User: The target is a Toll/interleukin-1 receptor domain-containing protein from Actinomadura.

Target sequence: MGVRQEVNGNGHLFFVSYSHSPTGGSWSYDADQNVRDFFELLSYNLSQLVPRTVGAEDPGFMDGLLNPGGEWTNELLQAIGTCQVFVALINPPYVTSEWCGMEWYAFARRQVRLQSGEDTANRTAFMPVIWAPWQRTEELPKAIRDVQRFNPDNLPQDILGHYRHDGLLGLYQTGRRDAYGAVVWRLAQKIALFLDSHVVEPRVLKREDLRDAFQEAP

Starting minibinder: MDAQEIFAKGLELYRQAIESGDREASVALGNFAFDMLDVLESDDDDSEDRKALIREYQELYAEQESR

In silico complex, binder last:
Amino acid sequence: MGVRQEVNGNGHLFFVSYSHSPTGGSWSYDADQNVRDFFELLSYNLSQLVPRTVGAEDPGFMDGLLNPGGEWTNELLQAIGTCQVFVALINPPYVTSEWCGMEWYAFARRQVRLQSGEDTANRTAFMPVIWAPWQRTEELPKAIRDVQRFNPDNLPQDILGHYRHDGLLGLYQTGRRDAYGAVVWRLAQKIALFLDSHVVEPRVLKREDLRDAFQEAP
Amino acid sequence: MDAQEIFAKGLELYRQAIESGDREASVALGNFAFDMLDVLESDDDDSEDRKALIREYQELYAEQESR
Repeated sequence: MGVRQEVNGNGHLFFVSYSHSPTGGSWSYDADQNVRDFFELLSYNLSQLVPRTVGAEDPGFMDGLLNPGGEWTNELLQAIGTCQVFVALINPPYVTSEWCGMEWYAFARRQVRLQSGEDTANRTAFMPVIWAPWQRTEELPKAIRDVQRFNPDNLPQDILGHYRHDGLLGLYQTGRRDAYGAVVWRLAQKIALFLDSHVVEPRVLKREDLRDAFQEAP
Repeated sequence: MDAQEIFAKGLELYRQAIESGDREASVALGNFAFDMLDVLESDDDDSEDRKALIREYQELYAEQESR
């Protein structure tokens, strides 16, 4: 994890943005372990789908090193500024997290282009994933509403229904491990397809320029 | 108009937005359709009409994301 920022993708293929579990609670369960398991599976899947150059960074970057007392490190800013796809694990805590809103804001400043050279400023490299369901009465922040939510294709309707109803975490927790694996595989395929036709231009990010994308009124 | 009729009309609009290249509208309509699936799946309707609409949604989503 060096200070390498490259024009043509020595950075990570994807960045995982998620709401961290509360630290030091009475819970014996490590909820962040499920995010790490997701991250490792997605990284492995992408390593199988996307050719890597010698010296390339690991496929993904996970914000698991940051905590409530952590800092916006140069490594974090570089990861968001050079990664190609922003994978957001949407659940109720995510949409109210100032930290996640700032990560979203930072990535939203990235410019997407077709590999063919055409400008496609309307194309987005956000992959919002249902991690856990939210109440149907909740209004998502405009920043999230403006991005197409990930919907895996070419899967049986019952798997898709369970994904929409339970989210990825729910699939795992209800013992639907084959469905979970199938959805994560489709996510990896969608990322690989995006990378085959698009590039997200690197951008130097500065902590002082970041805002909480989720706090803005419509 | 029941939920399935609303969904079908939403898919008509979704297709039109995709075909016109209006990305902002197509994302909004795609997310609307995505949310409506939970409403449709709240019953046990297994009809061929229901299945065909869900398949149409999946095809539109794939088309939007290929553009």

Expert: All structures and the effects of each change are inferred from computational predictions, not measured.

User: The first trial is N31L/R67W in the binder. What happens?

Expert: N31 hydrogen-bonds to the target's R145, V147 and R149 backbone and to its Q148 and R149 side chains; R67 grazes target R123. The pair ranks far worse, with no reliable placement on the target. Leucine's side chain cannot hydrogen-bond, a plausible cause, though R67W may contribute.

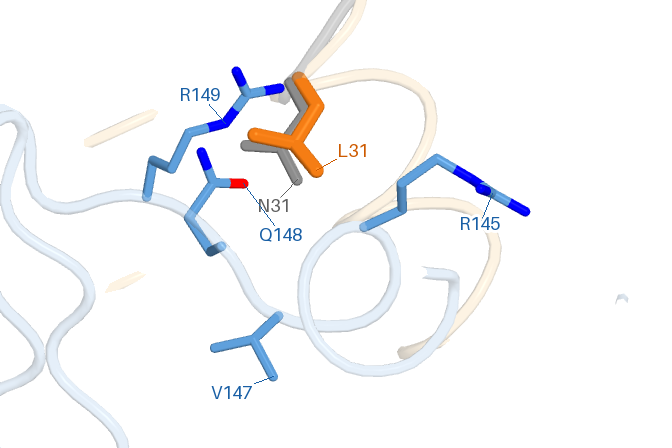
N31L overlaid on the parent's pose near target R145, V147, Q148 and R149, with the old side chain gray, the new orange and target residues blue. Throughout, dashed lines are the polar contacts of just the one model drawn; the discussion ignores those that don't recur across predictions.

User: What about D35E/Q58E?

Expert: D35 forms a salt bridge with target R149, and Q58 hydrogen-bonds to target N151. Computed binding goes down. E35 keeps the bridge, while E58 loses the bond and just brushes target Q157. That loss or the longer side chain at 35 could be responsible.

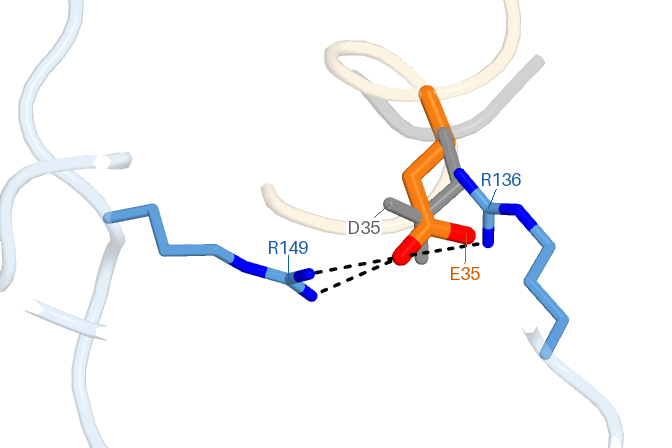
D35E beside target R136 and R149.

User: And G30F/Y61L?

Expert: G30 scarcely meets target Q148; Y61 rests against target Q148 and N151, bonding to the latter's backbone. This ranks worse. Both new residues pack against N151, and F30 also against Q148, but binder positions 31, 57 and 61 each lose a hydrogen bond. The bulky ring may disturb this polar network.

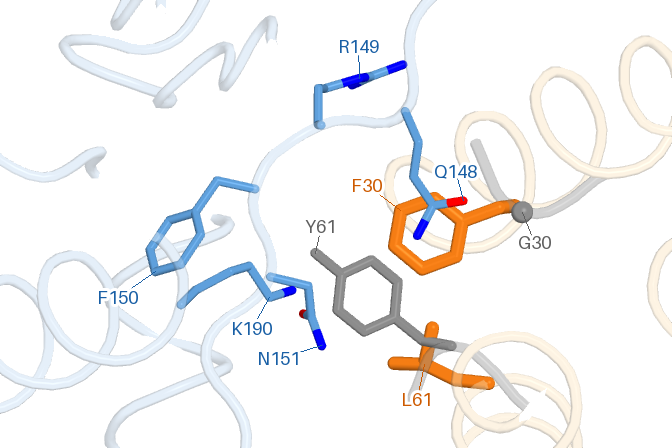
G30F/Y61L with target Q148, R149, F150 and N151.

User: How does R23Y/I54L fare?

Expert: R23 lies against target N122, near the like-charged R123, and I54 against target Q157. The ranking is essentially unchanged. Y23 packs against both N122 and R123, while L54 hardly reaches Q157. Relief of repulsion may offset lost packing. The parent sequence stays.

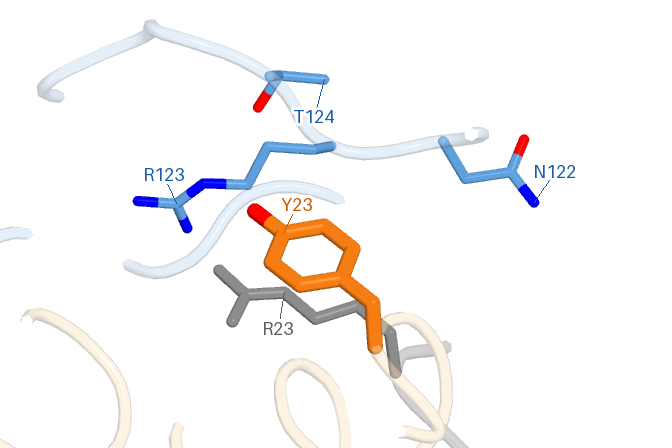
R23Y near target N122, R123 and T124.

User: What does D35E/R67L do?

Expert: D35 pairs with target R149, and R67 skims target R123. The variant comes out behind in the prediction, its position uncertain. Both trials with D35E suggest that the shorter aspartate fits better, but neither isolates it.

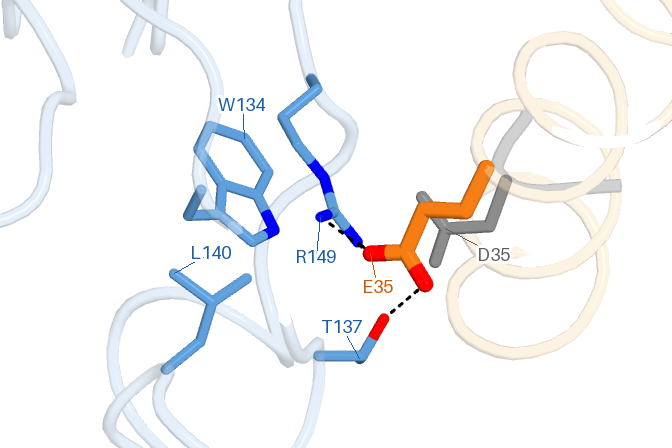
D35E with target W134, T137, L140 and R149.

User: And F34T/L37E?

Expert: F34 sits against target I130, N151 and R164, and L37 also leans on R164. Computed binding drops, and no dependable complex emerges. A small polar residue and an acid probably replace this hydrophobic packing poorly.

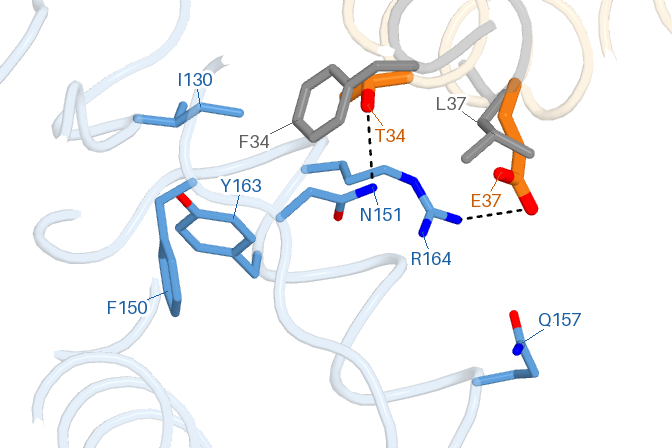
F34T/L37E near target I130, N151 and R164.

User: What happens with N31E/Y61K?

Expert: N31 bonds to the target backbone at R145, V147 and R149, while Y61 covers target Q148 and N151. The result ranks far worse and has no trustworthy pose. Glutamate lacks asparagine's hydrogen-bond donor, which may matter, although the lysine's effect cannot be separated.

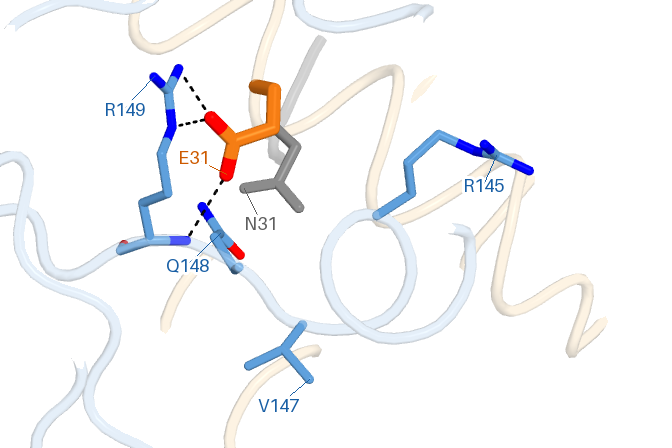
N31E beside target R145, V147, Q148 and R149.

User: How about N31Q/E65D?

Expert: N31 makes those same bonds. E65 packs and forms a salt bridge with target K190, and its backbone bonds to target R123. Computed binding falls sharply, leaving the placement unresolved. Both changes preserve the functional group, so side-chain length probably matters at one or both sites.

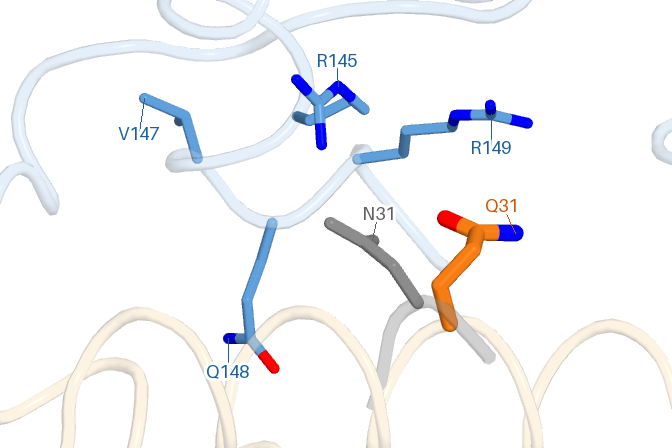
N31Q among target R145, V147, Q148 and R149.

User: And Y57Q/Y61N?

Expert: Both tyrosines pack against and hydrogen-bond to target N151, and Y61 also contacts target Q148. The pair ranks better and becomes the parent sequence. Q57 only grazes N151, while N61 and binder Y14 bond to Q148. Smaller amides may suit this polar patch, though binder N31 loses its bonds to target Q148 and the R145 backbone, so the contacts do not fully explain the gain.

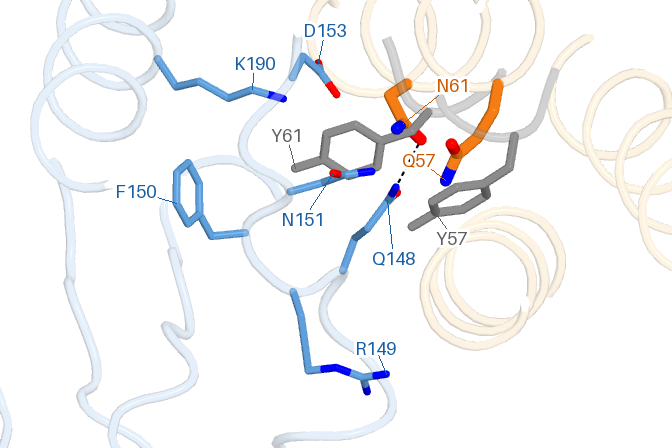
Y57Q/Y61N near target Q148, N151 and D153.

User: What about Q58E/Q64L?

Expert: Q58 now rests on target D153, and Q64 brushes target Q148. Computed binding goes up, and both changes carry forward. L64 remains marginal, while E58 stays against D153 and gains a hydrogen bond to the target's N154 backbone. That bond may outweigh having two acids close together, but the leucine could also help by favoring the helix.

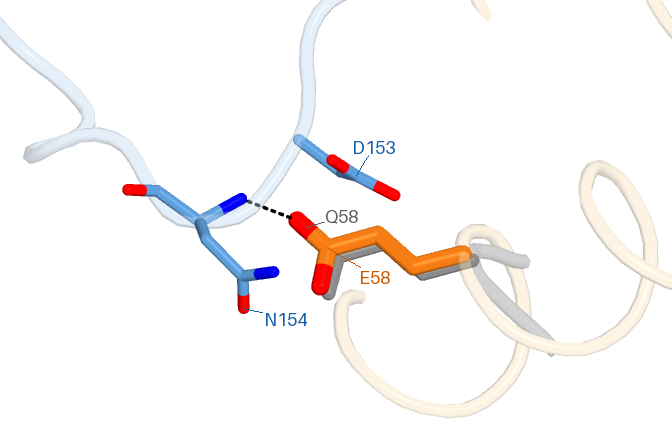
Q58E beside target D153 and N154.

User: How does D38T/K51E do?

Expert: D38 packs and forms a salt bridge with target R164; K51 has no consistent target contact. This comes out ahead in the prediction and becomes the parent sequence. T38 barely reaches R164, E51 finds no steady partner, and binder N31 regains its bond to the target's R145 backbone. With a salt bridge lost, the benefit may be indirect.

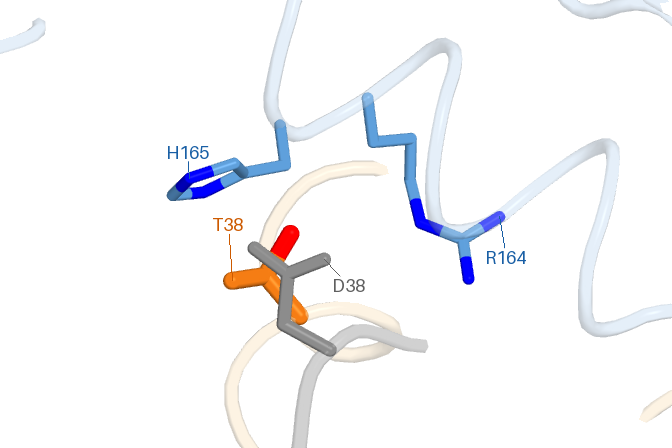
D38T near target R164 and H165.

User: And Y14M/E65D?

Expert: Y14 now lightly touches target Q148, while E65 engages target K190 and R123. The pair ranks worse. M14 makes no lasting contact; D65 keeps the salt bridge and backbone bond but stops packing against K190. Aspartate may be too short to lie along the lysine.

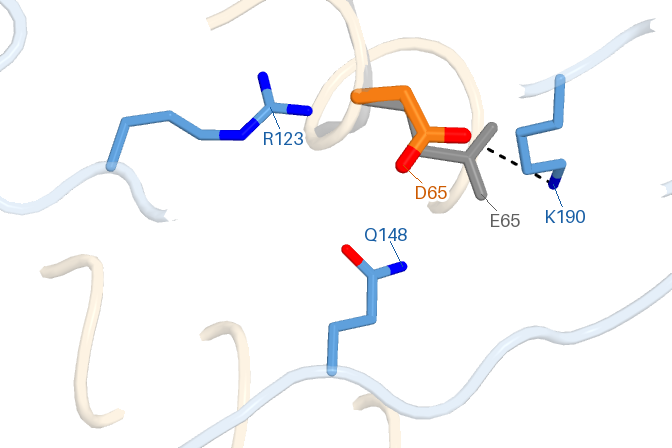
E65D with target R123, Q148 and K190.

User: What does D45A/E65D give?

Expert: D45 is a loop residue without steady target contact, and E65 holds target K190 and R123. Computed binding goes down steeply. D65 retains only its salt bridge, and binder R67 loses backbone bonds to target R123 and H198. This suggests a loosened binder tail.

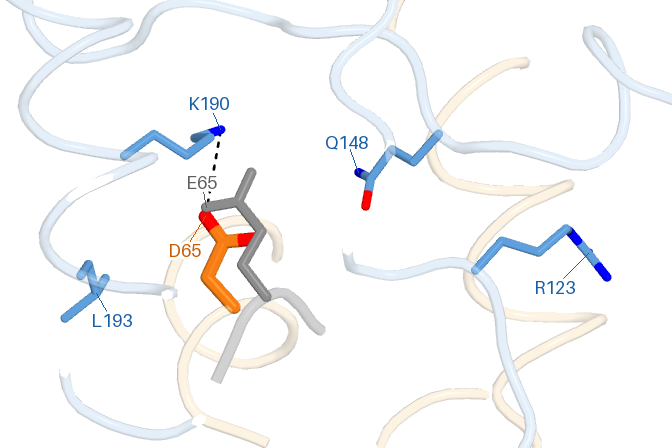
E65D near target R123, K190 and L193.

User: How about D2S/A33L?

Expert: Neither binder residue consistently touches the target. The variant falls behind in the prediction. The replacements make no steady contact either, but binder F34 gains packing against target Y163 and binder R67 loses its bond to target R123. These shifts offer no clear explanation.

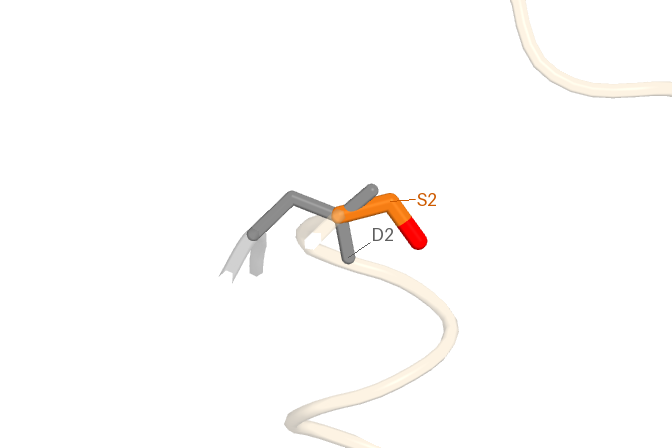
D2S, with no target residue close enough to draw.

User: And R50M/E65D?

Expert: R50 has no regular target partner, whereas E65 contacts target K190 and R123. This ranks worse. M50 stays uninvolved, D65 loses the K190 packing, and binder R67 loses its R123 bond. New contacts with target Q148, G161 and Y163 apparently do not compensate.

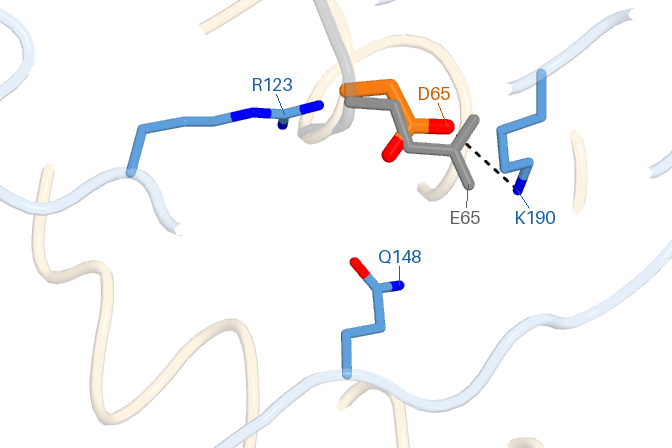
E65D beside target R123, Q148 and K190.

User: What happens with V27A/Q57Y?

Expert: V27 nestles against target V147 and Q148, and Q57 skims target N151. The pair comes out far behind in the prediction. A27 keeps the same neighbors, but Y57 does not recover its earlier hydrogen bond. Despite gains elsewhere, binder I54 loses its packing and binder R67 both backbone bonds. Less bulk at 27 or more at 57 may shift how the helices sit.

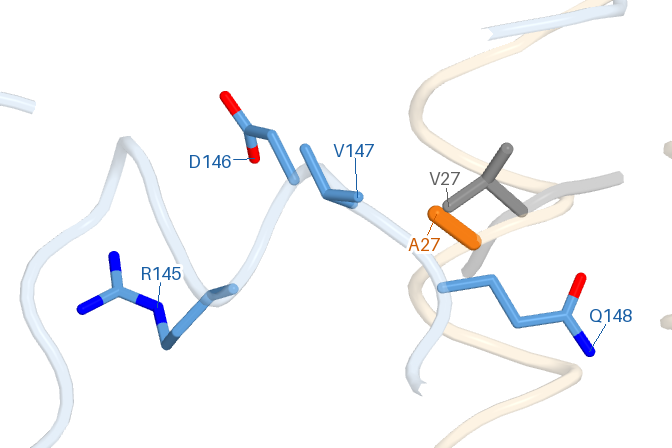
V27A near target D146, V147 and Q148.

User: And D2S/E65D?

Expert: D2 lacks a steady contact, while E65 meets target K190 and R123. Computed binding drops markedly. S2 adds no contact, D65 keeps just the salt bridge, and binder R67 also lets go of R123. Among the E65D variants with reliable poses, the larger drops coincide with losing position 65's backbone bond, suggesting that it matters.

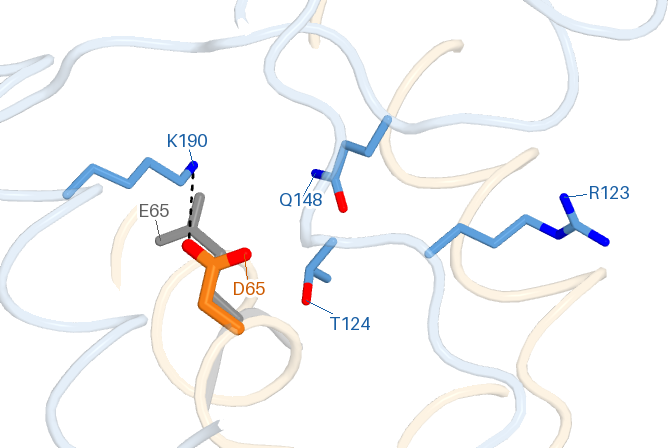
E65D with target R123, T124 and K190.

User: What about N31F/L37V?

Expert: N31 bonds to the target backbone at R145, V147 and R149, and L37 rests on target R164. The variant ranks far worse and cannot be placed confidently. Phenylalanine is bulky and cannot supply those bonds, a likely cause, though valine may also pack less well.

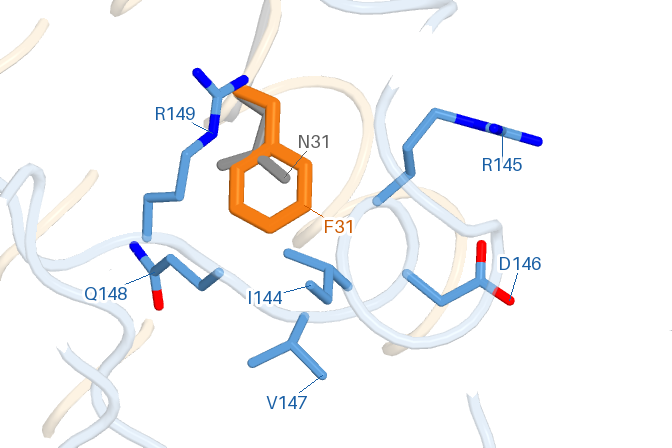
N31F overlaid on the parent's pose near target R145, V147, Q148 and R149.

User: Which design ranks best overall, and what does this target want?

Expert: The best carries D38T/K51E/Y57Q/Q58E/Y61N/Q64L. It ranks far better than the start and has a confidently predicted interface.

Final sequence: MDAQEIFAKGLELYRQAIESGDREASVALGNFAFDMLTVLESDDDDSEDREALIREQEELNAELESR

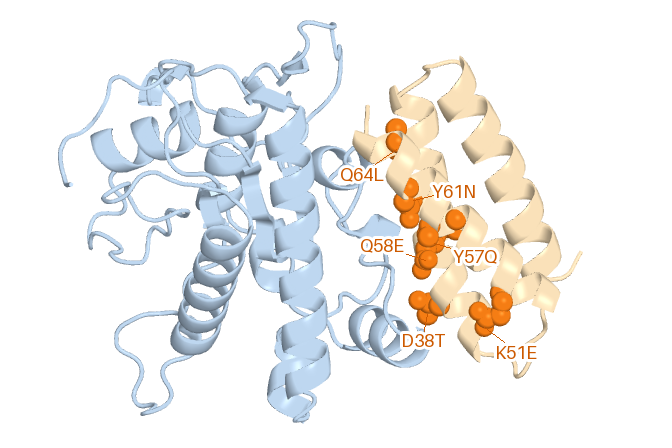
The final complex, with the target pale blue, the binder pale orange and side chains that differ from the start as orange spheres.

On the binder's second helix, the predictions favor asparagine at 31, whose short amide bonds to the target backbone. Hydrophobic residues flank it: V27 against target V147 and Q148, F34 against target I130, N151 and R164, and L37 against R164. The acids D35 and E41 pair with target R149 and R164, respectively.

On the third helix, they favor glutamate at 65, long enough both to pack and to pair with target K190, while the backbone at 65 and 67 bonds to target R123. Binder I54 and E58 rest against target Q157 and D153, and amides at 57 and 61 together outrank tyrosines.

The predictions argue against replacing N31, shortening E65, lengthening D35 or making positions 34 and 37 polar. Every trial pairs two changes, so each single-position preference remains an inference, best supported at 31 and 65.